# Side-chain substitutions in a nanobody directed at RecX

The target is the regulatory protein RecX from Piscirickettsiaceae.

Target sequence: MESEQDKRQELAQQLESRAVYLLSMREHGRKELTNKLIQKIAGVEDYPGLVDFVLDKCVENNWLSDERYIETYVRQAMEKGQGPYKIRQTLRQRTHRDDLIDAYLAMDDSDWADLAKDALLKKYGEPVHSLERKEQARRMRFLQSRGFSQSQIWKAFN

Starting nanobody sequence: DVQLVESGGGLVQAGGSLRLSCAASGFTFSEARMYWGRQAPGKGREWVSGITGSSGPTAYASSVKGRFTISRDNAKNTLYLQMNNLKPEDTALYYCAKGERADGSGNSYWGQGTQVTVSS

Structure prediction before any mutation:
Amino acid sequence: MESEQDKRQELAQQLESRAVYLLSMREHGRKELTNKLIQKIAGVEDYPGLVDFVLDKCVENNWLSDERYIETYVRQAMEKGQGPYKIRQTLRQRTHRDDLIDAYLAMDDSDWADLAKDALLKKYGEPVHSLERKEQARRMRFLQSRGFSQSQIWKAFN
Amino acid sequence: DVQLVESGGGLVQAGGSLRLSCAASGFTFSEARMYWGRQAPGKGREWVSGITGSSGPTAYASSVKGRFTISRDNAKNTLYLQMNNLKPEDTALYYCAKGERADGSGNSYWGQGTQVTVSS
Repeated sequence: MESEQDKRQELAQQLESRAVYLLSMREHGRKELTNKLIQKIAGVEDYPGLVDFVLDKCVENNWLSDERYIETYVRQAMEKGQGPYKIRQTLRQRTHRDDLIDAYLAMDDSDWADLAKDALLKKYGEPVHSLERKEQARRMRFLQSRGFSQSQIWKAFN
Repeated sequence: DVQLVESGGGLVQAGGSLRLSCAASGFTFSEARMYWGRQAPGKGREWVSGITGSSGPTAYASSVKGRFTISRDNAKNTLYLQMNNLKPEDTALYYCAKGERADGSGNSYWGQGTQVTVSS
């Protein structure tokens, strides 16, 4: 067996071991996991397609699923009071499945505005309807930082 | 509250076997990723083995592969580690753990552990 084939096989085993270790700790997006493997394991860039080969096996074995990851991430992020811009920004760094990201964020602005109201209640308490203009502006900036759109924020106060 | 209670540790001769159990409560066990870790005297924590929810795939540290088997019984909310052909270097406090949230935030939860001591 050639030395180059032995190096490739050893690297594949390191990649698989690291991948399943990370996946045992939590769900991951495929893009996210790819980046972690490349950062951790030297020499991977010399073998194009090797990471994908290993991760395809993780998908086949149900260790890795972008759809499962996106569903779980969106649900947990909404529970934490995050808006769609922040959720999408994070998920685009962790998965290539923009189609699934769009599908799992598909709610109308009034549904997002209800989540924004919940985030305000959690942060500040009482409903915001009788606030001075300066305080209302501060709370709108908070919602913007949580990733809600201007339309969703406006609906949360009106 | 999440609770994880390990049992089944003890003193065993090299080459022997032990089966560890982890009783879980306070969360939906069948959906959680679970793993075993260990901590030898004077050393940091070491990941040993992991399992997905729904009795899915398993994974092992290279030092235990072929000797240890992780399994779960979702009806009993119990995680297991079958340890065969034990070696003195397997001596450690063994703990089970519940995995993290998908965004990497939140706490891993672990039990207080069960001592395994392997004599030469």

All structures and changes in binding described here are computed predictions, not measurements.

## 1. Y35L and G104I

In the starting nanobody, which is the first template, Tyr35 of CDR1 rests against target Met25, and Gly104 of CDR3 grazes target Arg26. With Y35L and G104I, the variant is a poorer predicted binder. It has no reliable pose. A branched side chain at 104 may restrict the loop, but the two effects cannot be separated.

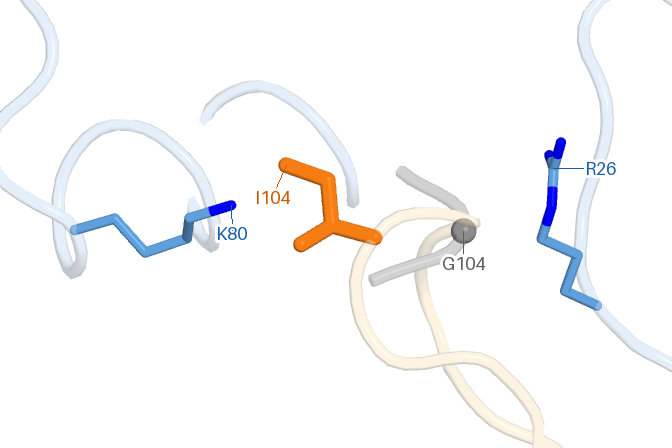
G104I overlaid on the template's pose near target Arg26 and Lys80, with the old residue gray, the new one orange and target residues blue. In every panel, a dashed line is a polar contact in that particular model; only those that persist from model to model count as bonds in the text.

## 2. R33K, P57L, R101E and D103N

Three of these substitutions alter salt-bridging residues: binder Arg33, Arg101 and Asp103 pair with target Glu27, Glu79 and Lys80, respectively. The fourth replaces Pro57 of CDR2, which lies against target Asn61 and Trp63. The result is a poorer predicted binder. Its placement is uncertain, although removing two complementary charges together is a plausible cost.

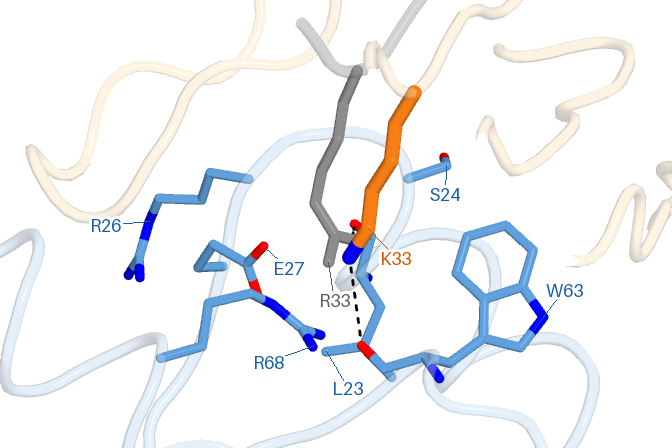
R33K with target Leu23, Ser24, Arg26, Glu27, Trp63 and Arg68.

## 3. R33Y, G99Y, R101D and A102L

Besides binder Arg33 and Arg101, this step replaces two small CDR3 residues. Gly99 brushes target Met25, while Ala102 sits against target Tyr69 and Thr72 and hydrogen-bonds through its backbone. The variant is a much poorer predicted binder, with no dependable pose. Added bulk in the loop may compound the loss of both arginine salt bridges.

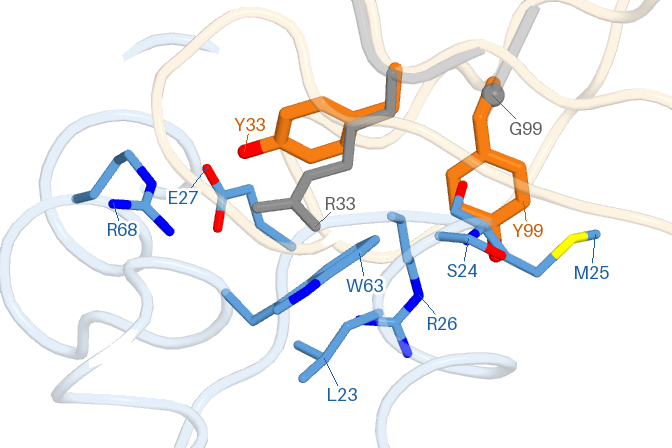
R33Y and G99Y overlaid on the template's pose, near target Leu23 through Glu27.

## 4. E100Y, R101K, D103Y and S105E

All four substitutions fall in CDR3. Glu100 shares a backbone hydrogen bond with target Met25, Arg101 pairs with target Glu79, and Asp103 and Ser105 both engage target Lys80. Together the changes give a poorer predicted binder. No clear pose emerges, so crowding by the two tyrosines is only a possibility.

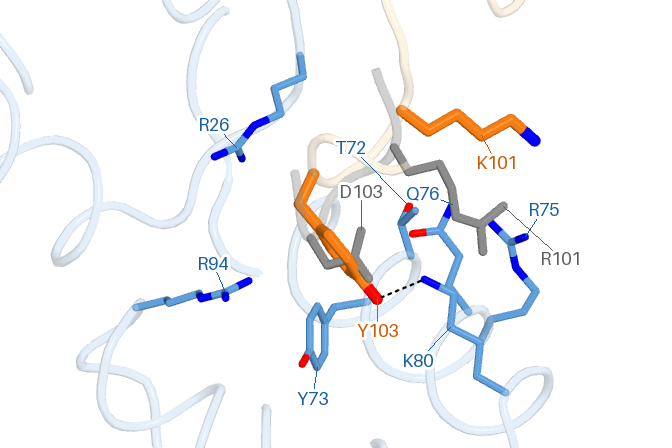
D103Y and R101K with target residues including Tyr73, Gln76 and Lys80.

## 5. P57S, G99D, E100Y and R101G

Binder Pro57 contacts target Asn61 and Trp63, binder Gly99 and Glu100 adjoin target Met25, and binder Arg101 reaches target Gln76 and Glu79. Replacing all four yields a poorer predicted binder that cannot be placed reliably. Losing a proline and gaining a glycine could loosen both loops, and the arginine's charge is also gone.

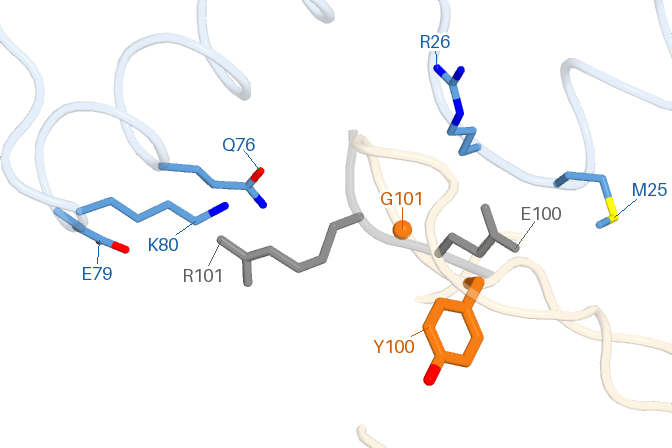
R101G and E100Y with target Met25, Arg26, Gln76, Glu79 and Lys80.

## 6. E31Y, R33A, P57A and D103S

Glu31 of CDR1 has no lasting contact. The other substitutions trim binder Arg33, Pro57 and Asp103, whose partners include target Glu27, Trp63 and Lys80, respectively. This design is a poorer predicted binder. Its contacts are unresolved, but the smaller side chains probably give up packing and charge pairing without replacing either.

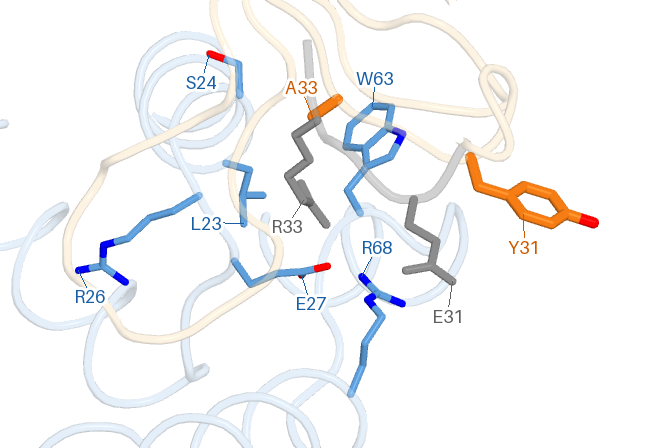
R33A and E31Y with target residues including Arg26, Glu27 and Arg68.

## 7. G56S and S105D

Gly56 of CDR2 makes no persistent contact, and Ser105 of CDR3 hydrogen-bonds to target Lys80. The double substitution is a better predicted binder and becomes the template. Binder Asp105 now forms a salt bridge with that lysine, and binder Glu100 gains contact with target Arg26. Since Ser56 still has no steady partner, the added charge pair is the likelier cause, though it is not tested alone.

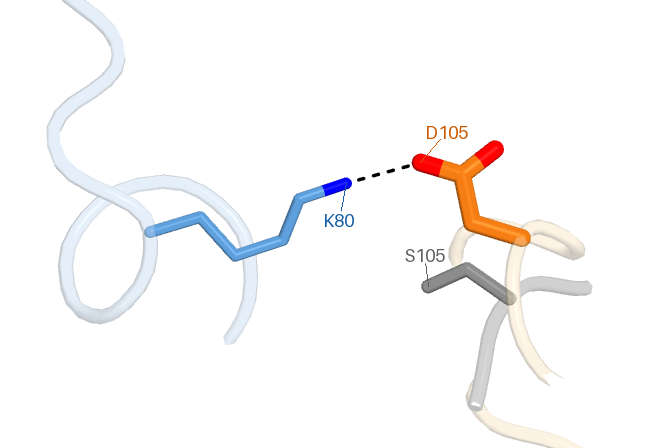
S105D beside target Lys80.

## 8. E100D, D103V and S108V

Within CDR3, Glu100 touches target Met25 and Arg26, and Ser108 skims the same methionine. Binder Asp103 lies on target Tyr73, pairs with Lys80 and hydrogen-bonds through its backbone to Arg94. The variant is a much poorer predicted binder.

Binder Val103 contacts target Tyr73, Gln76 and Lys80, but the salt bridge and the Arg94 bond are gone. Target Arg26 loses both its packing with binder residue 100 and its hydrogen bond to the backbone of binder Ala102. These losses appear to outweigh the valine's new contacts.

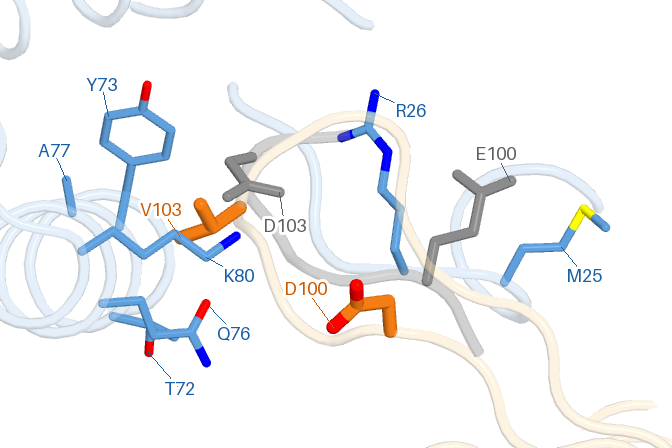
D103V and E100D with target residues including Met25, Arg26, Tyr73 and Lys80.

## 9. E31F, R33L, A59I and R101H

In this template, binder Glu31 and Arg33 form salt bridges with target Arg75 and Glu27. Ala59 of CDR2 fits against target Val20 and Trp63, and binder Arg101 contacts target Gln76. A much poorer predicted binder results, without a trustworthy pose. Neither new CDR1 residue can retain a salt bridge, and isoleucine may be too large at 59.

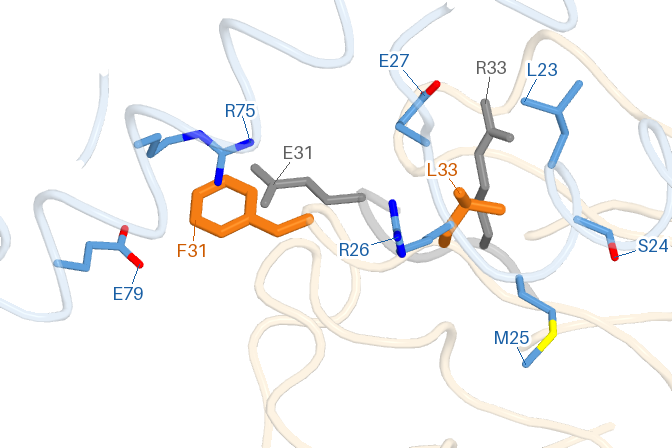
R33L and E31F with target residues including Glu27, Arg75 and Glu79.

## 10. G99R, A102D and D103L

This step changes three CDR3 residues: Gly99 at the edge of target Met25, Ala102 against target Tyr69 and Thr72, and Asp103, paired with target Lys80. The variant is a better predicted binder, and all three substitutions carry forward.

Binder Arg99 now leans on target Met25, and binder Asp102 makes a backbone hydrogen bond with target Glu27. Binder Leu103 nestles among target Glu27, Tyr69, Thr72 and Tyr73 while keeping the backbone bond to Arg94. Target Arg26 gains a hydrogen bond to binder Gly104 and a salt bridge with binder Asp105, although that aspartate also nears the like-charged target Glu32. Burying leucine against aromatic rings, with the loop anchored at Arg26, plausibly offsets some packing lost at binder positions 33 and 59.

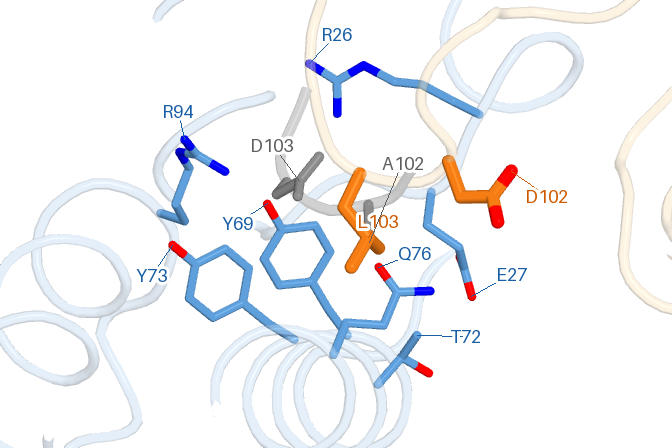
D103L and A102D with target residues including Glu27, Tyr69, Tyr73 and Arg94.

## 11. R33Y, Y35L, P57I and R101D

Binder Arg33 pairs with target Glu27 but also sits near the positive target Arg68. Binder Tyr35 covers target Met25, Pro57 meets target Asn62 and Trp63, and Arg101 now only grazes target Arg26. The combination is a better predicted binder and is adopted as the template.

The pose shifts. Binder Tyr33 lies across target Ser24, Met25 and Arg26, Leu35 retains the methionine contact, and Ile57 fits against target Leu23, Ser24 and Trp63. Binder Asp101 just reaches target Lys80. Nonpolar packing and relief of charge repulsion may both contribute. R33Y, Y35L and R101D all appear in poorer variants in steps 1 and 3, which suggests that their value depends on the surrounding residues.

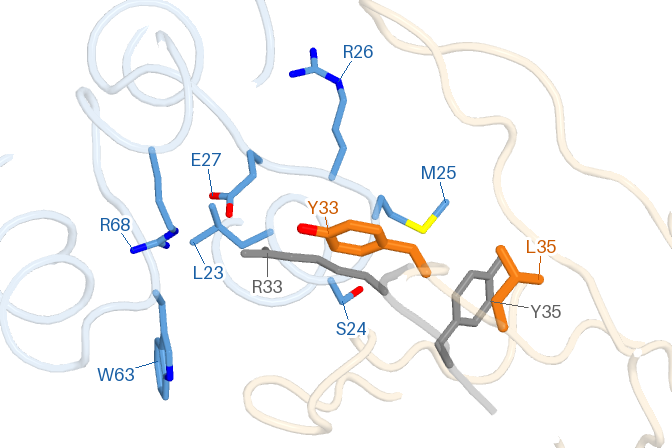
R33Y and Y35L with target Leu23 through Glu27, Trp63 and Arg68.

## 12. T58W, R99W, L103D and D105E

Thr58 of CDR2 lightly touches target Val20, and binder Arg99 rests on target Met25. Binder Leu103 now occupies a helical patch of target Tyr73, Gln76, Ala77 and Lys80, while binder Asp105 bridges target Arg26 and Lys36. The substituted design is a much poorer predicted binder and has no reliable pose. Aspartate at 103, accommodated in the original loop, may no longer suit this setting, though the tryptophans or the longer acid at 105 could also be responsible.

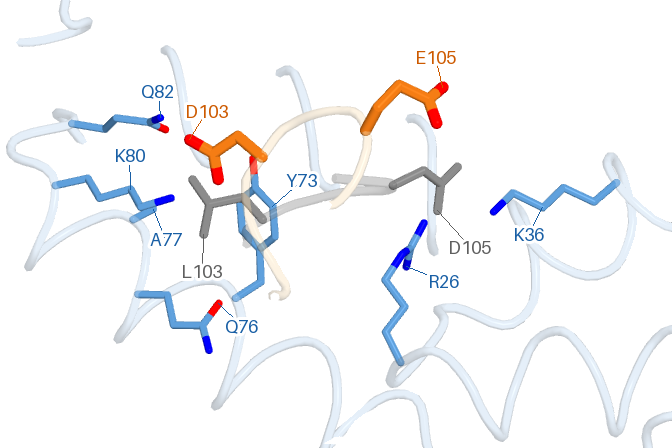
L103D and D105E overlaid on the template's pose, with target residues including Arg26, Lys36, Tyr73 and Lys80.

## 13. Y33P, L103S and D105S

Binder Tyr33 spans target Ser24 to Arg26, Leu103 covers the patch around target Tyr73, and Asp105 pairs with target Arg26 and Lys36. Exchanging them produces a much poorer predicted binder. The pose is undetermined, but the simultaneous loss of an aromatic ring, a hydrophobic anchor and a charge is a likely explanation.

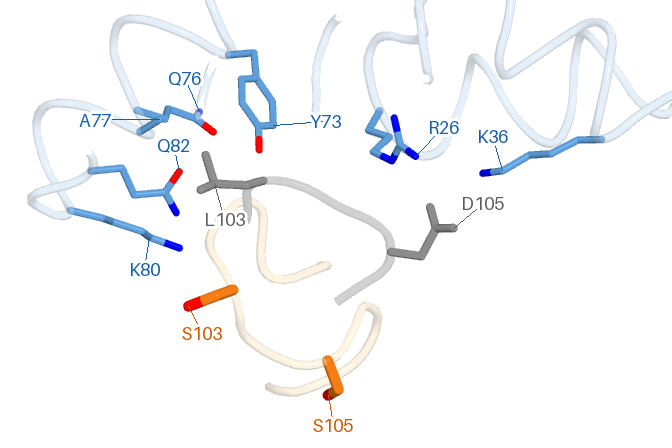
L103S and D105S overlaid on the template's pose, near target Arg26, Lys36, Tyr73 and Ala77.

## 14. E31D, T52N, G53P and S108A

Of these binder residues, only Thr52 of CDR2 has a steady contact, with target Ser24. The variant is a better predicted binder and becomes the template.

Binder Asn52 merely brushes target Leu23 and Ser24, and the other three have no lasting partner, so their own contacts do not explain the gain. Elsewhere, binder Tyr33 adds contact with target Glu27, Glu100 pairs with target Lys80, and Asp102 settles against target Arg26. The effect may be indirect, perhaps through loop shape.

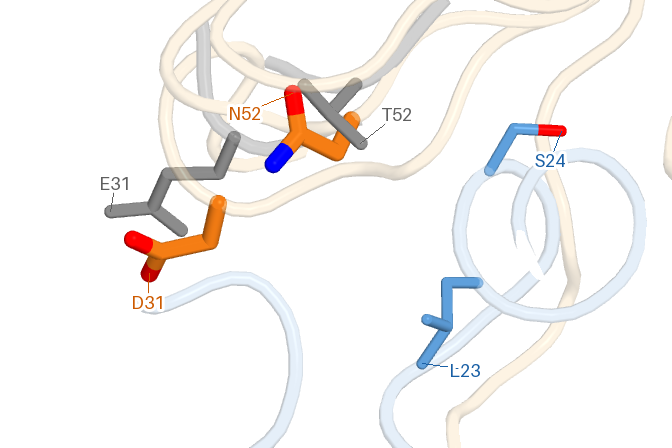
T52N and E31D with target Leu23 and Ser24.

## 15. Y33M and I57Y

Binder Tyr33 lies along target Ser24 to Glu27 and hydrogen-bonds to that glutamate, while binder Ile57 contacts target Leu23, Ser24 and Trp63. The pair of substitutions gives a much poorer predicted binder, for which no pose is dependable. Methionine lacks the ring and hydroxyl of tyrosine, and an aromatic residue may fit badly at 57.

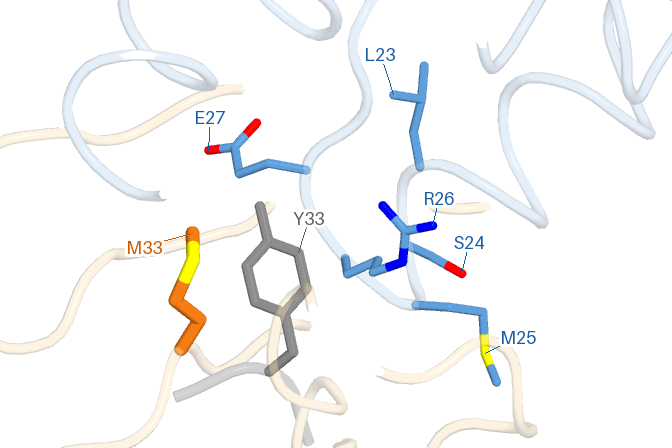
Y33M with target Leu23 through Glu27.

## 16. I57R and E100S

This step replaces binder Ile57, on target Leu23, Ser24 and Trp63, and binder Glu100, paired with target Lys80. The outcome is a much poorer predicted binder.

In a shifted pose, binder Arg57 meets target Asn61 and Trp63, and binder Ser100 makes only a backbone hydrogen bond with target Met25. Binder Tyr33 leaves target Ser24, Met25 and Arg26 for Trp63. This displacement and the missing salt bridge probably share the cost.

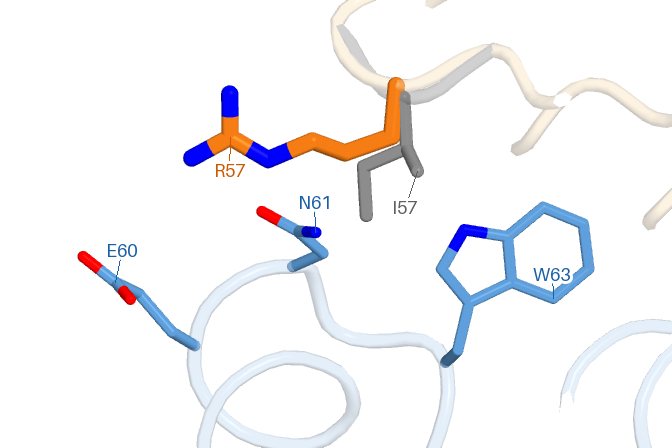
I57R with target Glu60, Asn61 and Trp63, the template binder overlaid on the new pose.

## The final design and what the predictions favor

The template from step 14 is the best design overall and a much better predicted binder than the starting nanobody. It combines the substitutions of steps 7, 10, 11 and 14.

Final sequence: DVQLVESGGGLVQAGGSLRLSCAASGFTFSDAYMLWGRQAPGKGREWVSGINPSSSITAYASSVKGRFTISRDNAKNTLYLQMNNLKPEDTALYYCAKREDDLGDGNAYWGQGTQVTVSS

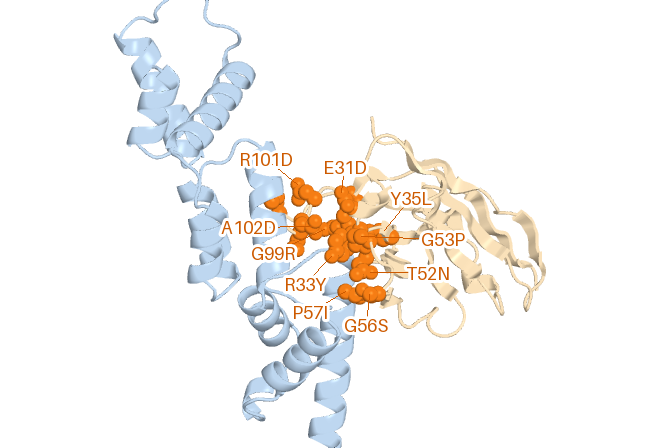
The final complex, with the target pale blue, the binder pale orange and side chains that differ from the start as orange spheres.

Because every step changes several residues, preferences at single positions are inferences. Along target Val20 to Glu27, the predictions favor mainly aromatic and aliphatic packing. Binder Tyr33 covers target Ser24 to Glu27, binder Leu35 and Arg99 meet target Met25, and binder Ile57 contacts target Leu23 and Trp63. Binder Ala59 and framework Trp47 rest on target Val20 and Tyr21, respectively.

In CDR3, they favor a leucine surrounded by acids and a glycine. Leu103 sits on the target helix at Tyr73 and Ala77, Glu100 and Asp101 pair with target Lys80, and Asp102 hydrogen-bonds to target Glu27 and Gln76. The Gly104 backbone holds target Arg26, and Asp105 bridges target Arg26 and Lys36.

Once this arrangement is in place, the predictions disfavor combinations that remove the binder's ring at 33, put tyrosine or arginine at 57, make 103 small and polar, or take away the negative charge at 100 or 105.